# Fitting a Nanobody to a Poplar Dirigent Protein

This site on a dirigent protein from Populus posed a problem of mixed chemistry. Its strands displayed hydrophobic side chains, while neighboring loops offered backbone hydrogen bonds and scattered charges. A binder had to cover the oily surface without stranding the polar groups. All structures and binding changes described here were computed, not measured in the laboratory.

Target sequence: MAQPLHHYVLPLLLLALSFKATSTSTHNSHGLKSLHFTLYQQEAINKTVYLIVKGVTGPDVSPSASPFGSLFVNQDLLTISPNSSSKVVGVAEGVAITSSLDGLTNIVMEKITLELKHYKGSVSVLGTAHNIEVFDLPVVGGTGDFMFVQGYIKPSLVTFENPNIVYKIEFHLYWPSYVANHFSHSDRSSTLNGV

Starting nanobody sequence: QVQLQESGGGLVQAGGSLRVSCAASGRDISRYDMAWFRQAPGKEREFLAAMTNRGITGYGDSVRGRFTISRDYAKNSVDLQLDGLRPEDTAVYYCAASLDLFVLLALGEIAYWGQGTQVTVSS

Backbone model:
Amino acid sequence: MAQPLHHYVLPLLLLALSFKATSTSTHNSHGLKSLHFTLYQQEAINKTVYLIVKGVTGPDVSPSASPFGSLFVNQDLLTISPNSSSKVVGVAEGVAITSSLDGLTNIVMEKITLELKHYKGSVSVLGTAHNIEVFDLPVVGGTGDFMFVQGYIKPSLVTFENPNIVYKIEFHLYWPSYVANHFSHSDRSSTLNGV
Amino acid sequence: QVQLQESGGGLVQAGGSLRVSCAASGRDISRYDMAWFRQAPGKEREFLAAMTNRGITGYGDSVRGRFTISRDYAKNSVDLQLDGLRPEDTAVYYCAASLDLFVLLALGEIAYWGQGTQVTVSS
Repeated sequence: MAQPLHHYVLPLLLLALSFKATSTSTHNSHGLKSLHFTLYQQEAINKTVYLIVKGVTGPDVSPSASPFGSLFVNQDLLTISPNSSSKVVGVAEGVAITSSLDGLTNIVMEKITLELKHYKGSVSVLGTAHNIEVFDLPVVGGTGDFMFVQGYIKPSLVTFENPNIVYKIEFHLYWPSYVANHFSHSDRSSTLNGV
Repeated sequence: QVQLQESGGGLVQAGGSLRVSCAASGRDISRYDMAWFRQAPGKEREFLAAMTNRGITGYGDSVRGRFTISRDYAKNSVDLQLDGLRPEDTAVYYCAASLDLFVLLALGEIAYWGQGTQVTVSS
């Protein structure tokens, strides 16, 4: 059975290995670029995330869930491990609004700025977070080294020590084939096969 | 609709222990985030402990290392073990159930609440 130390070391090791670009698609002779890694979002209630507008309540709204229309705003650091003292490699800036009458789902829009070893830029998500069920947030685009990026992120709660919350954020990023073809005008085609 | 009833409060000497329990009826609480708060007269309500619907726990600074939250899914209940009690722990202890831990912690009013159980710690 894996020990707790092995659990944390494994995510960090996988993050380092995942920064190597890999070609996992066989759509054409140049391959399809993908990038997979995990980072940790450090959030603090009433310090980096705030409830700005309290939504509506009433007889048709659950008294134990987020009021419909509640608006949250955040600016959270992203670190390479769950430890808040580990290296900061990004910033997530976002909003969420409770968009279901039962209070269980929120529309989330977030820009995630990243400064990784081989990638600098941002990834933007727009999707639905669920208070109970596992969810993914679709990637709707990016900037810099993430231009034309697609895919999804998968957030999950790791630790909670009020007011501090740590989320694990799995990034599953893919580029369309026309992006791979555009970047493969030189010996980089041989490099795609080497990753 | 969830109904919550706390029990297990009482009088205890400083340094002693108590176990307070929160029994739920009306609905299975397995999908709820559960929390304990306390309030002494003339003071603001204080967060003590929470357990998410997936079993992740968190504690307030004043009780970390002394209090332990646990669930009994078969009994549809959540307990708080109070160890190393001090006179300043004297308060009414409240259980809360919420479908949104952030909102529970940020607002404190968006939850099903129990009626509370008195804990009194004598010197």

Numbering runs sequentially along each chain, without an antibody scheme, and residues belong to the nanobody unless assigned to the target. Each variant was built on and compared with the incumbent, the best design up to that point.

## 1. Asp100→Ser

Asp100→Ser was predicted to stabilize the complex. In CDR3, the aspartate had touched target Ser66 and hydrogen-bonded to target Asn131. Serine kept only a packing contact with the latter, while Asn53 reached target Ile132 and Phe102 reached target Ile165. Improved packing nearby may have outweighed the lost bond. This variant became the incumbent.

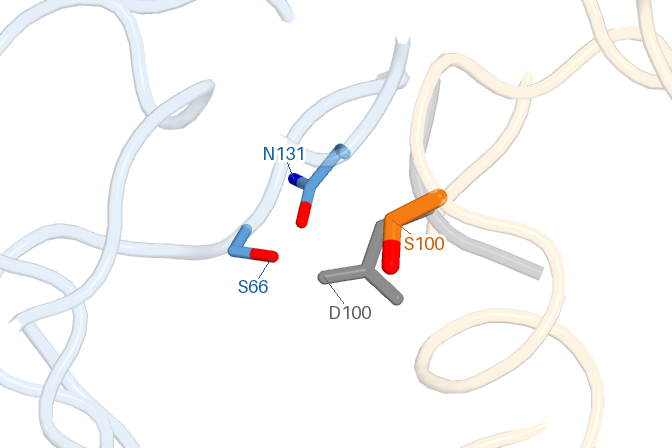
Asp100→Ser beside target Ser66 and Asn131, with the old side chain gray, the new one orange and target residues blue. Throughout, dashed lines are the polar contacts of just the one model drawn; the description keeps to bonds found in a majority of the models.

## 2. Ile56→Met + Leu105→Phe

With Ile56→Met + Leu105→Phe, the modelled complex weakened greatly. In CDR2, methionine kept target Leu157 and added Val158; in CDR3, phenylalanine kept target Ile45 and Asn162 and added Phe160. However, contacts with target Ile132, Glu161 and Ala65 lapsed elsewhere, suggesting that the new shapes disturbed the wider fit. The pair was discarded.

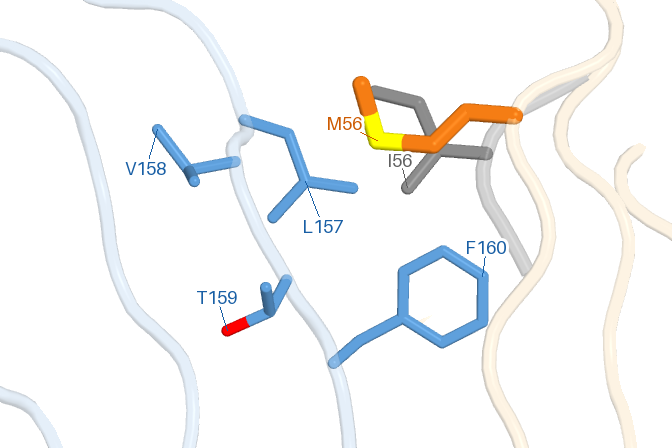
Ile56→Met near target Leu157, Val158, Thr159 and Phe160.

## 3. Asp33→Met + Glu109→Asp

Predicted affinity rose with Asp33→Met + Glu109→Asp. CDR1 position 33, previously without a steady partner, now grazed target Asn131 and Ile132. In CDR3, Asp109 formed a salt bridge with target Lys54, which the longer glutamate had only brushed in the incumbent. Phe102 exchanged target Ile165 for Leu51, and Ser100 and Val103 lost some packing. Either better charge pairing or removal of an unpartnered acid could have helped. Both substitutions were carried forward.

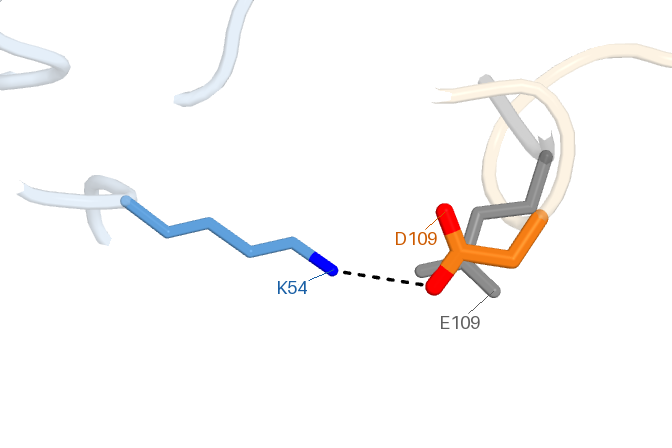
Glu109→Asp beside target Lys54.

## 4. Val103→Ile

Val103→Ile left predicted stability essentially unchanged. This CDR3 valine had skimmed target Ala65 and Ser66, whereas isoleucine rested against target Ser66 and Pro67. The loop apparently accommodated the extra carbon without rewarding it, and valine stayed.

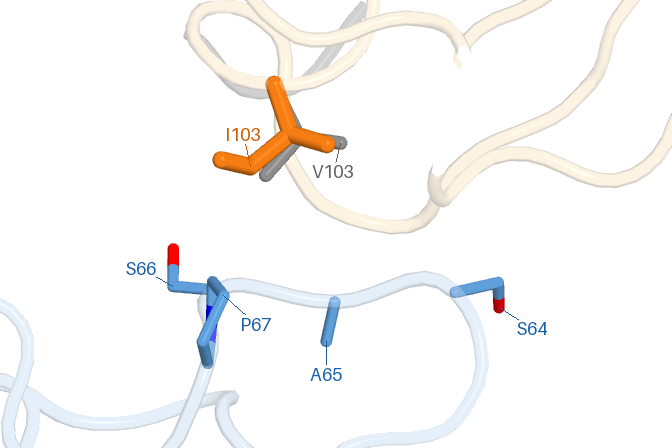
Val103→Ile along target Ser64, Ala65, Ser66 and Pro67.

## 5. Asp28→Thr + Leu107→Gln

Owing to Asp28→Thr + Leu107→Gln, the computed complex strengthened. Neither residue at CDR1 position 28 engaged the target steadily, and glutamine in CDR3 gave up leucine's contact with target Leu51. The contacts therefore did not explain the gain. This variant became the incumbent.

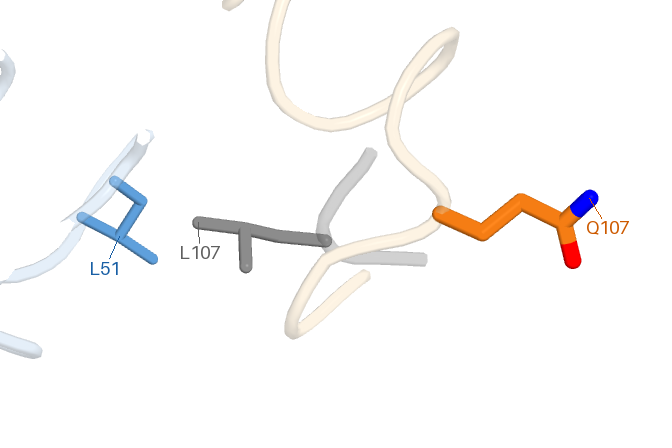
Leu107→Gln near target Leu51.

## 6. Tyr59→Phe

Expected affinity stayed about level with Tyr59→Phe. Both CDR2 rings lay at the fringe of target Glu161 and Asn162, with phenylalanine also brushing Phe160. The hydroxyl seemed to contribute little, and the incumbent stood.

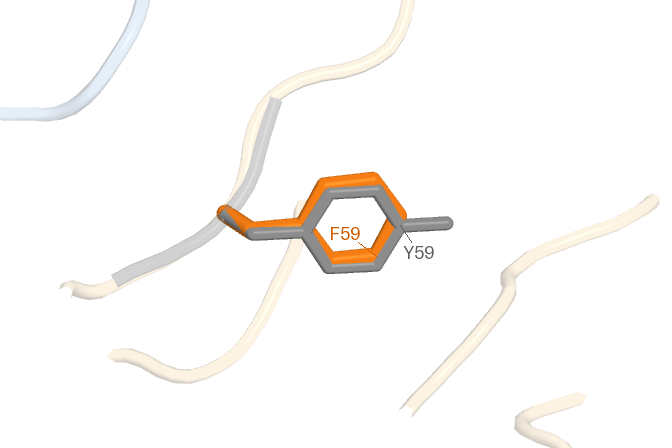
Tyr59→Phe, with no target residue close enough to be drawn.

## 7. Leu105→Ser + Ala111→Val

Leu105→Ser + Ala111→Val was predicted to destabilize the complex severely. Leucine had nestled among target Ile45, Phe160, Asn162 and Ile165, but serine made only glancing contacts. Valine, later in CDR3, kept target Pro63 and added Ser64. Uncovering a hydrophobic patch was a plausible cause, although the pairing prevented firm attribution. Neither substitution was kept.

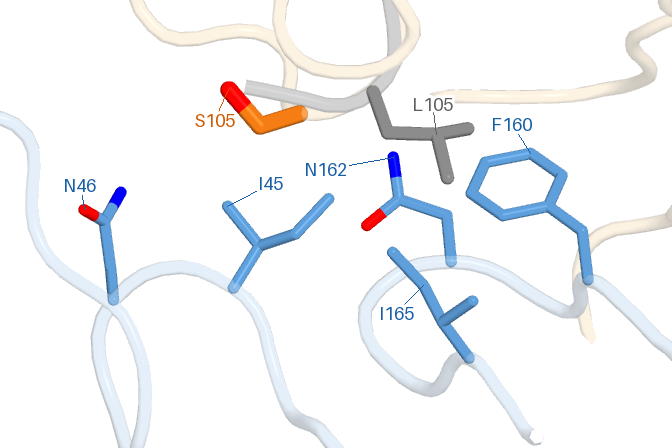
Leu105→Ser among target Ile45, Asn46, Phe160, Asn162 and Ile165.

## 8. Asn53→Lys + Ser98→Thr

After Asn53→Lys + Ser98→Thr, the modelled complex was far weaker. In CDR2, asparagine had leaned against target Ile132, while lysine merely grazed it and formed no salt bridge with target Glu133. Threonine in CDR3 preserved the hydrogen bond to the backbone of target Ser64, but Tyr112 lost its bond to that residue. A poorly paired charge or crowding by the added methyl might have been responsible. The incumbent remained.

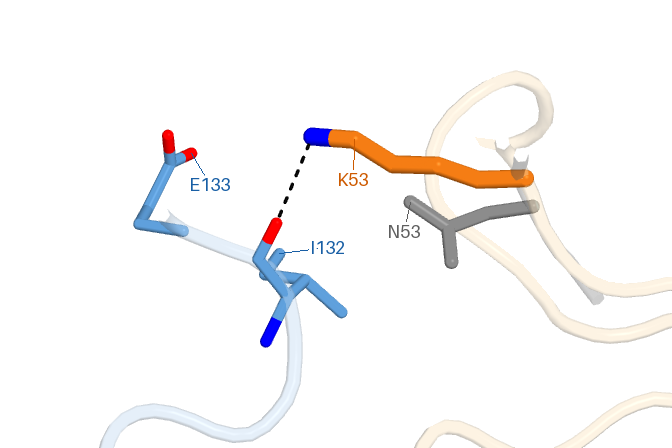
Asn53→Lys near target Ile132 and Glu133.

## 9. Arg31→Tyr + Gly58→Ala

Predicted affinity fell sharply with Arg31→Tyr + Gly58→Ala. Tyrosine in CDR1 retained arginine's contact with target Ile132, and alanine in CDR2 pressed against target Phe160, which glycine had scarcely reached. Meanwhile, Ser98 lost its bond to target Ser64 and Leu105 left target Ile165, perhaps because the added bulk altered the nanobody's seating. The pair was set aside.

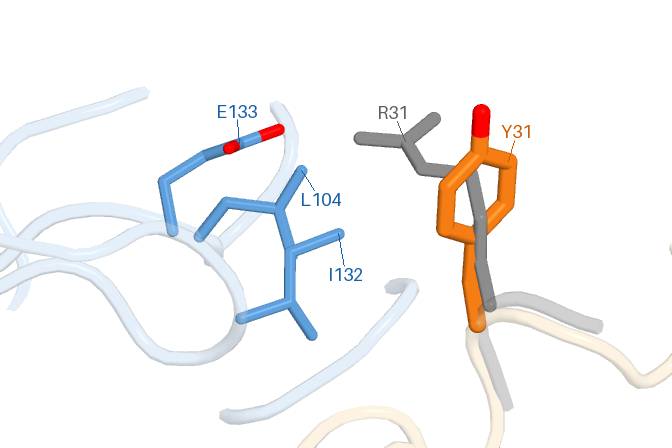
Arg31→Tyr near target Leu104, Ile132 and Glu133.

## 10. Tyr32→Phe

Tyr32→Phe left the modelled complex about as stable as before. The CDR1 tyrosine's faint contact with target Ser64 disappeared, as did the packing of Asn53 against target Ile132. Neither appeared essential, and the incumbent was retained.

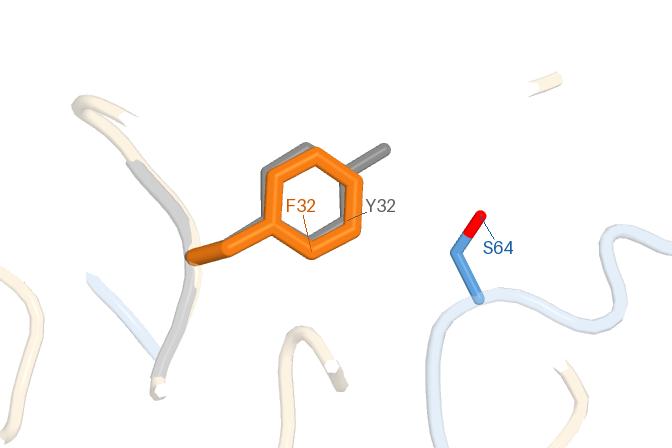
Tyr32→Phe near target Ser64.

## 11. Gly58→Arg + Asp109→Asn

Owing to Gly58→Arg + Asp109→Asn, the predicted complex weakened markedly. Unlike glycine, arginine hydrogen-bonded to the backbone of target Phe160 and formed a salt bridge with target Glu161. Neutral asparagine, however, abandoned target Lys54, and Ala111 and Tyr112 lost interactions with the target's Pro63–Ser64 loop. The new ion pair apparently could not offset a loosened CDR3, or itself strained the fit. Both substitutions were dropped.

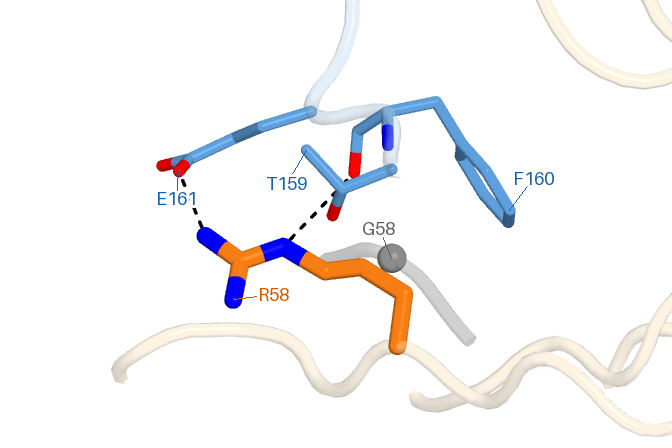
Gly58→Arg beside target Thr159, Phe160 and Glu161.

## 12. Val103→Arg

Computed affinity declined with Val103→Arg. Valine had sat against target Ser66; arginine stretched across target Val49 and Phe72 to form a salt bridge with target Glu43. The nanobody shifted, and Arg31 and Asn53 left target Ile132. Since isoleucine had been tolerated, the likely difficulty was arginine's length or charge. Valine was retained.

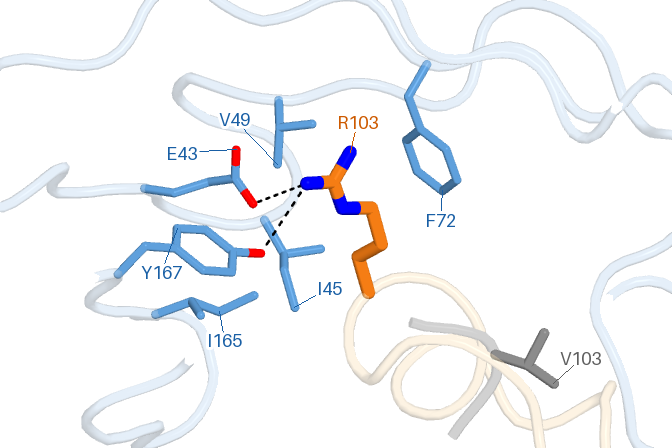
Val103→Arg near target Glu43, Val49 and Phe72, with the old binder laid onto the new pose.

## 13. Arg54→Tyr + Tyr112→Arg

Arg54→Tyr + Tyr112→Arg was predicted to destabilize the complex greatly. CDR2 position 54 kept its hydrogen bond to the backbone of target Ile132. At the end of CDR3, however, arginine lost the packing and hydrogen bond that tyrosine had made with target Ser64. This implicated the Tyr112 substitution without isolating it. The incumbent stood.

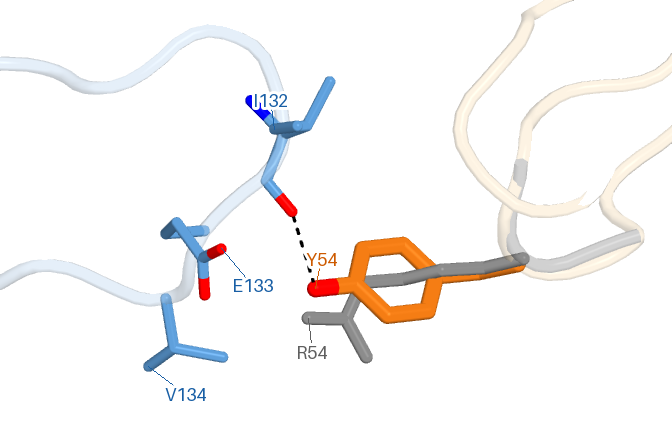
Arg54→Tyr near target Ile132, Glu133 and Val134.

## 14. Leu99→Met + Ser100→Asp

With Leu99→Met + Ser100→Asp, the computed complex held roughly as before. Methionine preserved leucine's main-chain bonds to target Ser64 and Asn131 and its contact with target Leu104, while adding Ile132. The restored aspartate still touched target Ala65 and gained hydrogen bonds to target Ser66. Serine's earlier advantage may thus have depended on its surroundings, or been offset by methionine. Neither substitution was adopted.

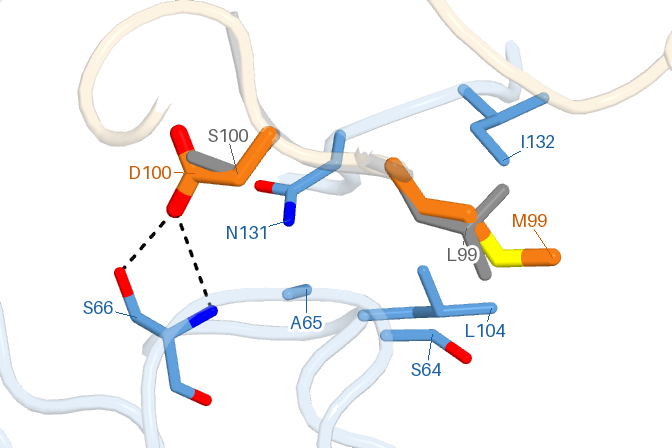
Leu99→Met + Ser100→Asp among target Ser64, Ala65, Ser66, Leu104, Asn131 and Ile132.

## 15. Arg31→Lys + Leu101→Met

Expected affinity dropped with Arg31→Lys + Leu101→Met. Lysine maintained contact with target Ile132. Methionine in CDR3 kept target Leu157 but traded Phe160 for Ile165, so reduced coverage of the aromatic ring may have contributed. The incumbent was kept.

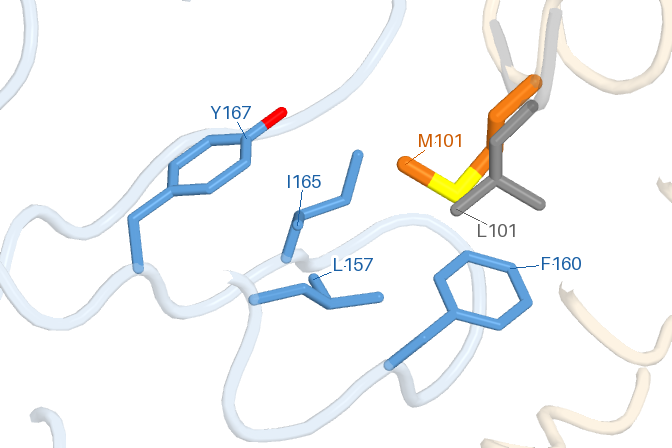
Leu101→Met among target Leu157, Phe160, Ile165 and Tyr167.

## What the target wanted

Variant 5 was best overall, carrying Asp28→Thr + Asp33→Met + Asp100→Ser + Leu107→Gln + Glu109→Asp. Its interface was confidently modelled, and its predicted binding far surpassed the starting design's.

Final nanobody sequence: QVQLQESGGGLVQAGGSLRVSCAASGRTISRYMMAWFRQAPGKEREFLAAMTNRGITGYGDSVRGRFTISRDYAKNSVDLQLDGLRPEDTAVYYCAASLSLFVLLAQGDIAYWGQGTQVTVSS

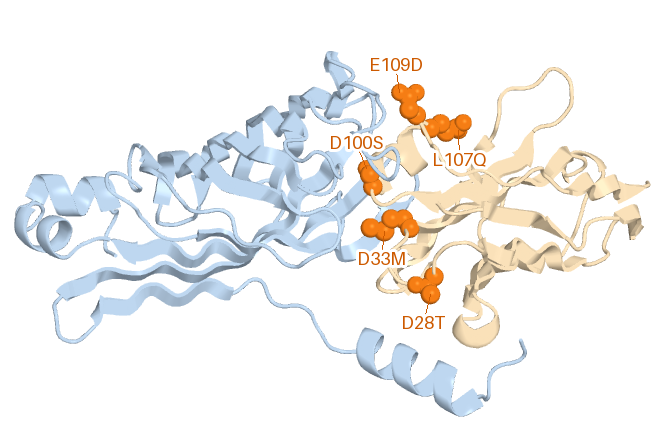
The whole final complex, with the target pale blue, the nanobody pale orange and side chains differing from the start shown as orange spheres.

The predictions favored a hydrophobic center, with leucines at 101 and 105 and Ile56 around target Phe160, and aromatic Phe102 against target Ile45, Val49, Leu51 and Phe72. Around it, Ser98, the Leu99 backbone and Tyr112 supplied hydrogen bonds to target Ser64, while Arg31 and Arg54 met target Ile132. Acidic Asp109 paired with target Lys54, and basic framework Arg64 with target Glu161.

Position 103 suited a compact aliphatic side chain and disfavored arginine. Paired substitutions also argued, less conclusively, against resizing Leu105, enlarging Gly58, neutralizing Asp109 or replacing Arg31 or Tyr112. Overall, the predictions favored preserving the fit of the whole interface over adding contacts or salt bridges at its expense.